Designing a minibinder for a universal stress protein

The target is a universal stress protein from Actinomycetota.

Target sequence: MSSSPSGNTVIAAVDFSDHGEQIVREALLLARAAGSSLHLVHVAAGEPVLAGYDKEDISSFTRSARAGELTDEHRKVRELAETLTDTTGVDVHPLVIMGPASETLLTAIEELNASHIVLGTHGHGGMHHLMFGSVAQELVRRSNVPVLLVPVVKR

Starting binder: HPGSLSINVRQEKNGTLVIIRHNGDSIFFQSPPSIEEVLEIAKSMLELTDEEVEEVRKELEKAQ

Here is the predicted structure of the unmutated complex.
């Protein structure tokens, strides 16, 4: 049973900021309109607690701490996906990507046969002169599917 | 869905892609870190049993 039904999905790249609700809301609208599923993508990059480590500083303790933090973040995404599936009827799946965010998201678009990708306009905190984050810029430039950019308003 | 585990390791021009799927959940690693780091993350996040971790390890080692 190797063939899968052709299923377009919407990808929503979310983080744990207050802006995640807006990204998810827009992605749900697209998924409902298209009659498709939705993947809630957690991008596992650059956690502040691990930011001071070089990639060569991996030890058993450091690996376990990183895995634990990522698992806690992912649990929140999984629970949200379950709640949205139950309350909206859209089939919502959690997905974690690890690696260079732009490359991995572009890969996910292809692997999941996504029809759209939805993400915020900029990244963490440093939005003074970088209104478009590098990930958003790369996806706009390189995506073969529509990119919906959700304005991020700090409260 | 059954309690299935699926591991796909693919060599691409830009590096190795590892896709692990378990019980409707998944992780994509683009240019993954060490095998041990992948196993630690996957075990914790996907709640794999020790036997499932060894299945992932075998697939990762076979691809090297």
């Amino acid at each position: 049973m190797s063939s899968s039904p052709s299923g377009n999905t919407v990808i929503a790249a979310v983080d744990f900021s207050d802006h995640g609700e807006q990204i998810v809301r827009e992605a749900l609208l697209l998924a409902r309109a298209a009659g498709s599923s939705l993947h809630l993508v957690h991008v596992a990059a650059g956690e502040p607690v691990l930011a001071g480590y070089d990639k060569e500083d991996i030890s058993s303790f450091t690996r376990s701490a990183r895995a634990g933090e990522l698992t806690d973040e992912h649990r929140k995404v999984r629970e949200l996906a379950e709640t949205l599936t139950d309350t909206t009827g859209v089939d919502v799946h959690p997905l974690v990507i690890m690696g260079p965010a732009s490359e991995t998201l572009l890969t996910a678009i292809e692997e999941l046969n996504a029809s759209h990708i939805v993400l915020g306009t900029h990244g963490h905190g440093g939005m003074h002169h970088l209104m478009f984050g590098s990930v958003a810029q790369e996806l706009v430039r390189r995506s073969n599917v529509p990119v919906l950019l959700v304005p991020v308003v700090k409260r | 869905h059954p309690g299935s585990l699926s591991i796909n390791v693919r060599q691409e021009k830009n590096g190795t892609l590892v896709i692990i799927r378990h019980n409707g959940d998944s992780i994509f690693f683009q240019s993954p870190p060490s095998i041990e780091e992948v196993l630690e993350i996957a075990k914790s996040m996907l709640e794999l049993t020790d036997e499932e971790v060894e299945e992932v390890r075998k697939e990762l080692e076979k691809a090297q």

The structures and effects described here are a structural model's predictions, plausible but untested by experiment.

1. What do G24F, S26G and I27V do to the starting binder? Together they are predicted to weaken binding, so the start remains the parent. F24 and V27 turn glancing contacts with target H93 and V96 into closer ones, and G26 keeps its backbone hydrogen bond to target V96. Glycine may loosen the binder's third strand, though its effect is not isolated.

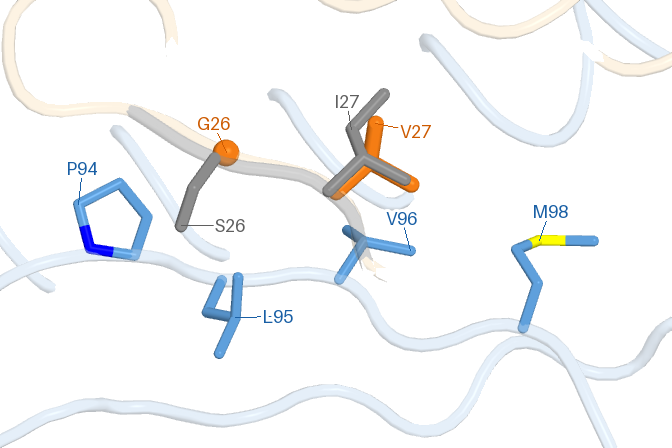
S26G and I27V near target L95 and V96, with old side chains gray, new ones orange and target residues blue. Here and below, any dashes link polar atoms that lie close in one sampled model; a bond that most other predictions lack is treated as absent in the text.

2. How does a variant with I27Y, I41D and S44Q fare? The modelled interaction gets weaker. Y27 hydrogen-bonds to target H74, and Q44 keeps the bond to target T71. In the binder's helix, D41 reaches target Y53 and R63 but puts a charge against the target's nonpolar L70 and M98, where isoleucine probably fits better.

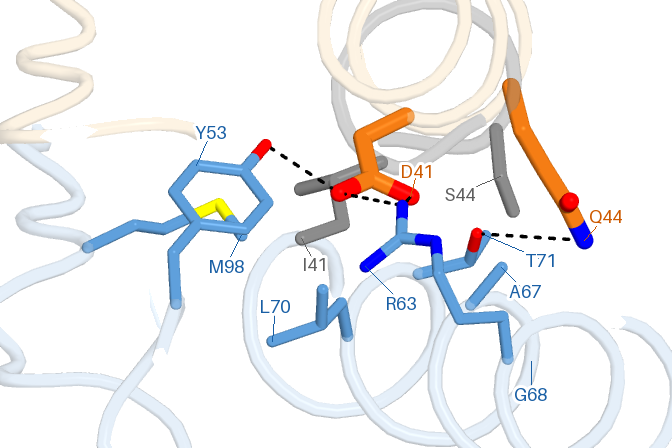
I41D and S44Q among target Y53, R63, L70, T71 and M98.

3. What about I27Y alone? This variant is also expected to be a weaker binder. Isoleucine only grazes target L95 and V96, whereas tyrosine rests against target H74 and hydrogen-bonds to it. These added contacts do not explain the loss.

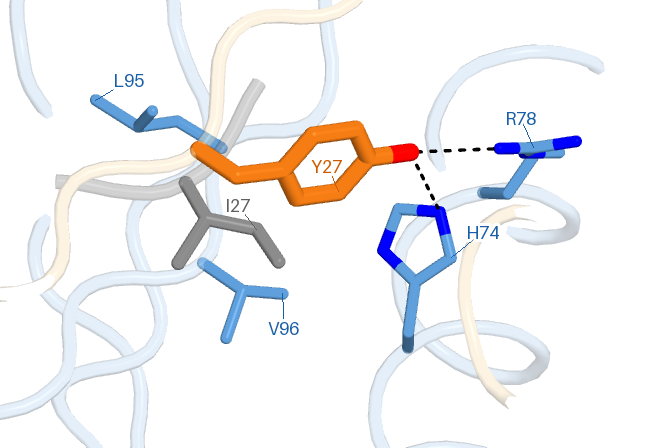
I27Y beside target H74, L95 and V96.

4. What follows from N14K, in a binder loop? The swap is predicted to strengthen binding, and this variant becomes the parent. Asparagine hardly reaches target E103, while the longer, positively charged lysine forms a salt bridge with it, the likely source of the gain.

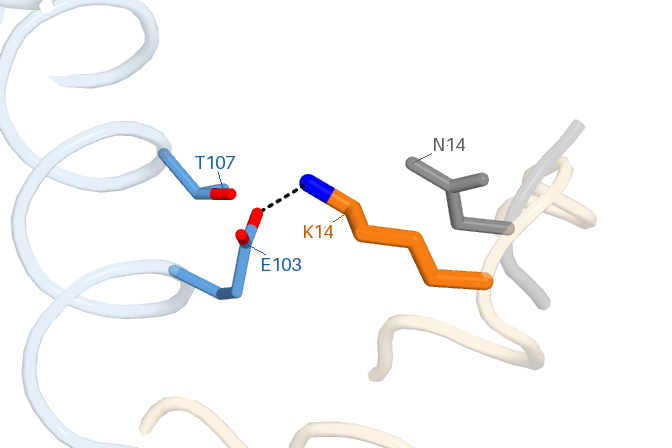
N14K near target E103 and T107.

5. How do K14R, S26T and S31M compare with this parent? They make the modelled interaction weaker. T26 meets target L95, and M31 meets target P100. R14 keeps the bridge to target E103 and adds target E110 and T107, but also approaches the target's positive R142. That repulsion, or binder F28's lost contact with target I97, may outweigh the additions.

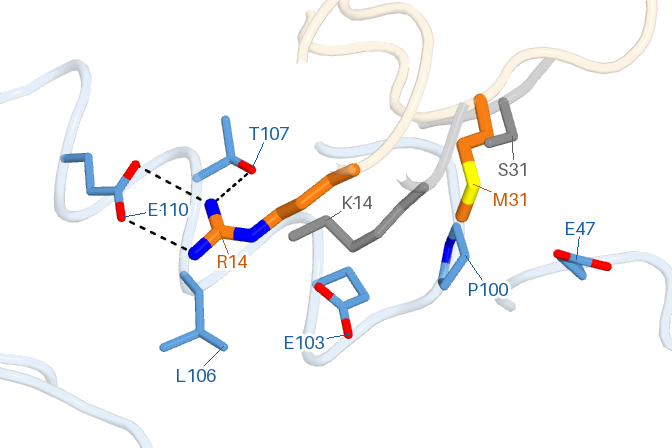
K14R and S31M with target P100, E103, T107 and E110.

6. Does P33S, in the loop before the binder's helix, matter? It is predicted to weaken binding. Neither residue holds a steady target contact here, although binder E37 stops resting against target R63. Proline's rigidity may help position the helix.

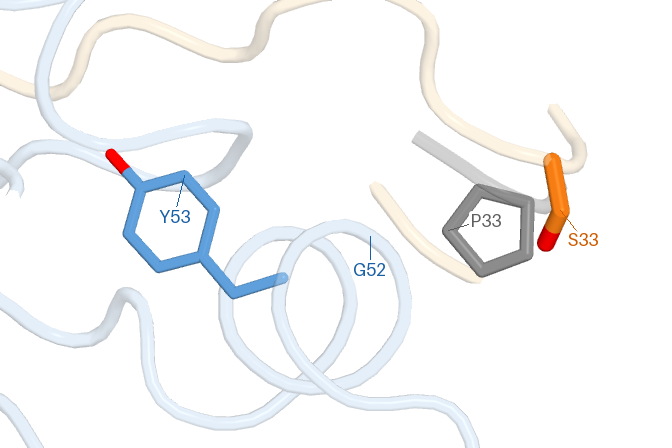
P33S near target G52 and Y53.

7. What happens with L46A in the binder's helix? The modelled interaction weakens. Neither side chain consistently touches the target, but neighboring M45 loses its backbone hydrogen bond to target T71. Leucine may support the binder's own fold in a way the smaller alanine cannot.

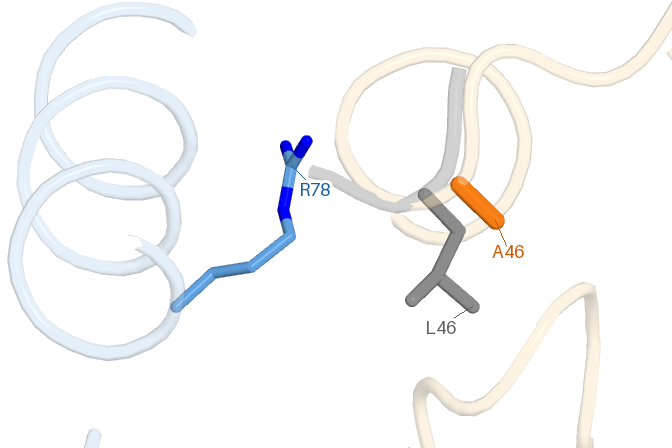
L46A with target R78.

8. What comes of pairing F28I with E37D? The variant is expected to be a stronger binder, and both swaps carry forward. I28 gives up the ring's contacts with target I97, E111 and L112, but retains target L95 and A108 and the backbone bonds. D37 bridges to target R63 instead of R66 and no longer sits close to the target's negative E47. Binder S26 also gains a backbone bond to target P94. Less repulsion and longer strand pairing could each contribute.

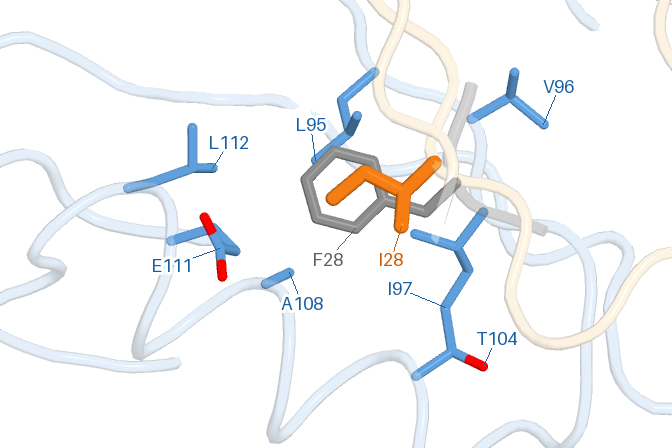
F28I among target L95, I97, A108, E111 and L112.

9. What is the effect of L17Q with E40L? The modelled interaction gets much weaker. Q17 adds a hydrogen bond to target T107 but loses contact with target E111. L40 trades a hydrogen bond to target S64 for contacts with target R63 and A67. Removing an acid near that arginine may be costly, but either swap could be responsible.

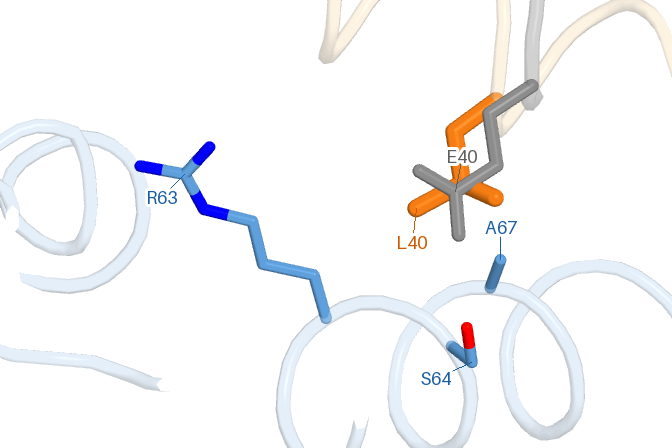
E40L beside target R63, S64 and A67.

10. How does the binder respond to R10K, I28H and Q30M? It is expected to be a far weaker binder, and the model cannot place it reliably. In the parent, R10 bridges to target E111, I28 nestles against target L95 and A108, and Q30 hydrogen-bonds to target T107. Polar histidine may suit that nonpolar patch poorly, but the new contacts are unknown.

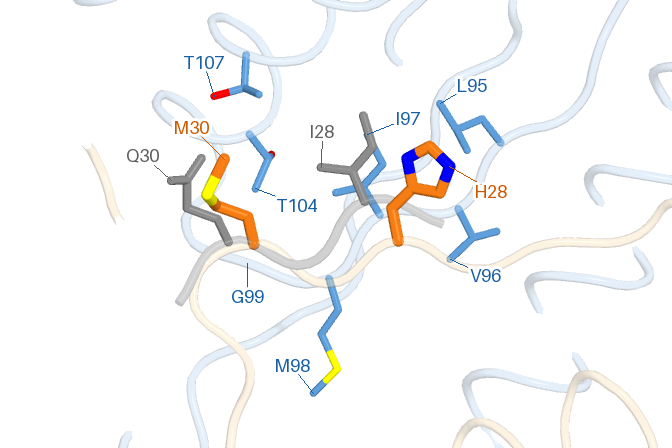
Q30M and I28H with target L95, M98, T104 and T107.

11. And R10F with I27L? This pair is predicted to weaken binding greatly, leaving no trustworthy bound arrangement. Phenylalanine cannot replace arginine's salt bridge to target E111, and leucine reshapes a side chain lying against target V96. Both variants that replace R10 fare badly, which suggests a role for it without isolating one.

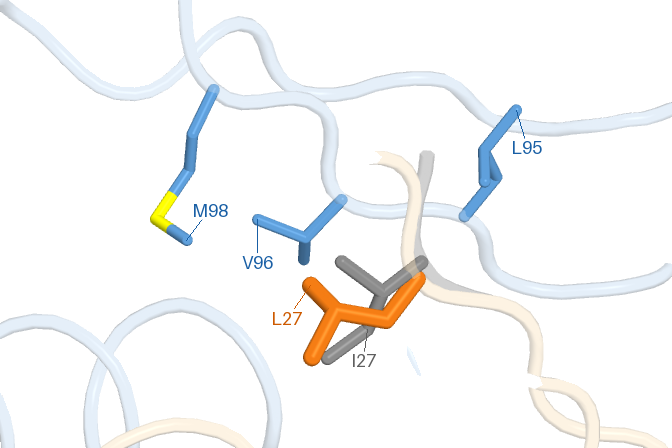
I27L near target L95, V96 and M98.

12. Where do S4G and F29W lead? The modelled interaction gets stronger, giving a new parent. Binder position 4 has no stable target contact before or after. W29 lies against target M98 as phenylalanine does, while binder M45 gains contact with M98 and binder I41 with target A67, though binder Q30 loses its bond to target T107. The larger ring may improve local packing, but the swaps are not tested separately.

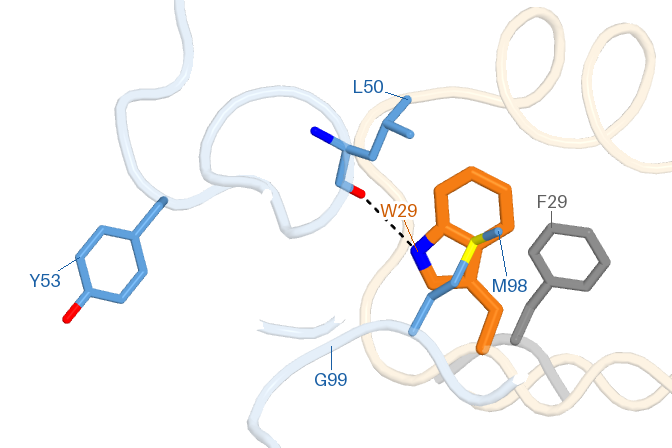
F29W with target L50, Y53 and M98.

13. What do Q30L, S31R and M45V do together? They are predicted to strengthen binding, and all three are kept. L30 preserves the backbone bond to target M98 and adds target E103 to its contacts with P100 and T104. R31 newly reaches target P100. The smaller V45 keeps target L70 and H74 but releases V96 and M98, and binder K14 loses its salt bridge. A better fit around target P100 may outweigh these losses.

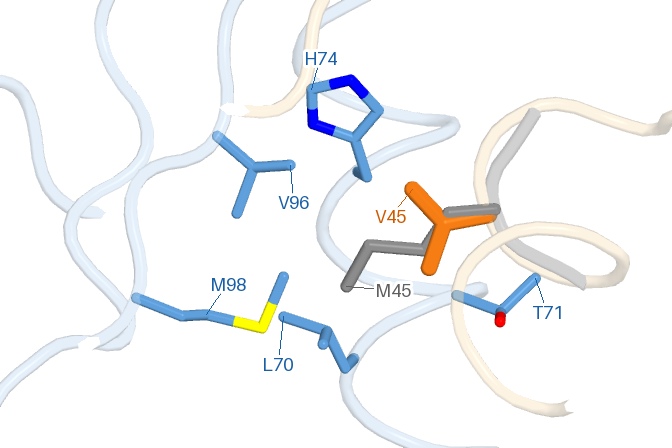
M45V among target L70, H74, V96 and M98.

14. How does I28S combined with V45F turn out? The variant is expected to be a much weaker binder, with no dependable placement on the target. Serine probably leaves target L95 and A108 poorly covered, while phenylalanine may crowd the space valine occupies by target L70 and H74.

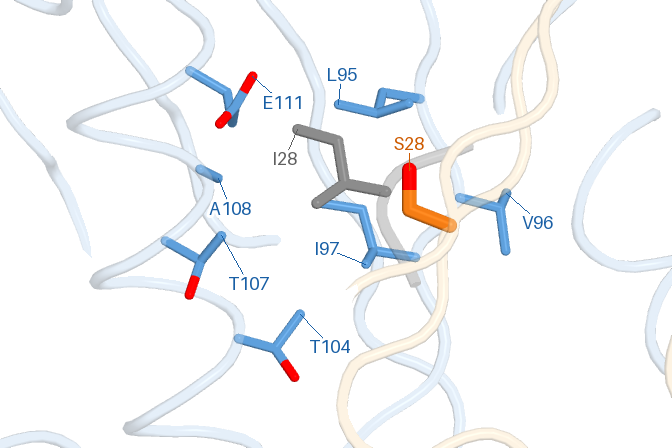
I28S near target L95, I97 and A108.

15. What if D25Y and R31Y introduce two tyrosines? The modelled interaction becomes far weaker. Y31 stays against target P100 and hydrogen-bonds to target E103. Y25 touches target H74, R78, P94 and V96, but lacks aspartate's hydrogen bond to H74 and salt bridge to R78. Losing those polar links is a plausible cause.

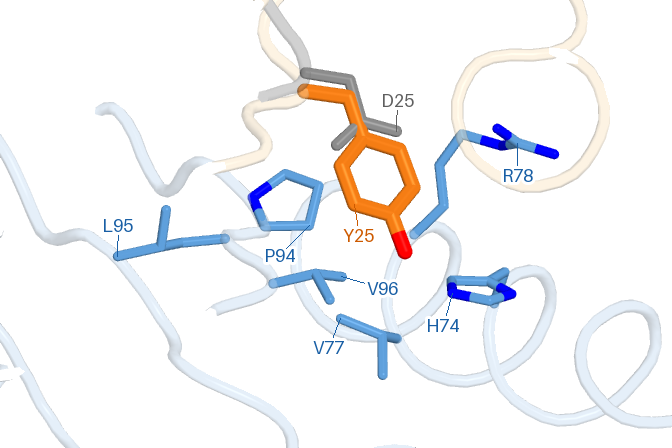
D25Y beside target H74, R78, P94 and V96.

16. What does D37Y change? Predicted binding stays about the same, and the parent is retained. Tyrosine still leans on target R63 but loses the salt bridge, while binder I41 regains target A67 and L70. The changes may roughly cancel.

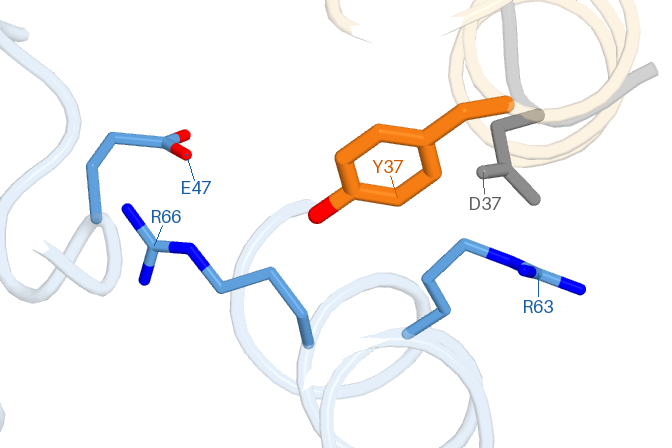
D37Y with target E47, R63 and R66.

The best design is variant 13, which carries S4G, N14K, F28I, F29W, Q30L, S31R, E37D and M45V. It is expected to be a far stronger binder than the start, and its interface is modelled with confidence.

Final binder: HPGGLSINVRQEKKGTLVIIRHNGDSIIWLRPPSIEDVLEIAKSVLELTDEEVEEVRKELEKAQ

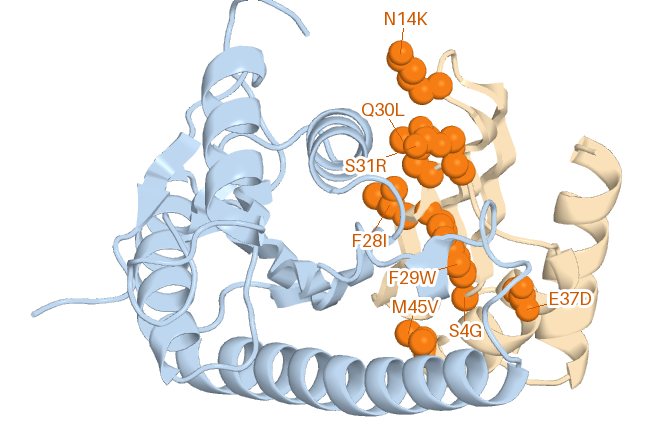
The whole final complex, with the target pale blue, the binder pale orange and side chains that differ from the start as orange spheres.

The predictions favor a binder whose third strand pairs with the target's backbone, joining binder positions 26, 28 and 30 to target P94, V96 and M98. Along this strand they favor nonpolar side chains: I27 against target V96, I28 against target L95 and A108, W29 against target M98, and L30 by target P100 and T104. The binder's helix adds nonpolar I41 at target M98 and V45 at target L70 and H74.

Around this core, the predictions favor complementary charges: binder R10 with target E111, and binder D25 and E47 with target R78. Lysine at binder position 14 helps when introduced, although its bridge does not persist, and position 37 accepts either aspartate or tyrosine beside target R63.

Single swaps argue against tyrosine at binder position 27 and against trimming P33 or L46, which may support the binder's shape. Less certainly, since the swaps come in groups, the predictions disfavor glycine at 26, polar residues at 28 or 41, the L17Q and E40L pair, and replacing R10 or D25.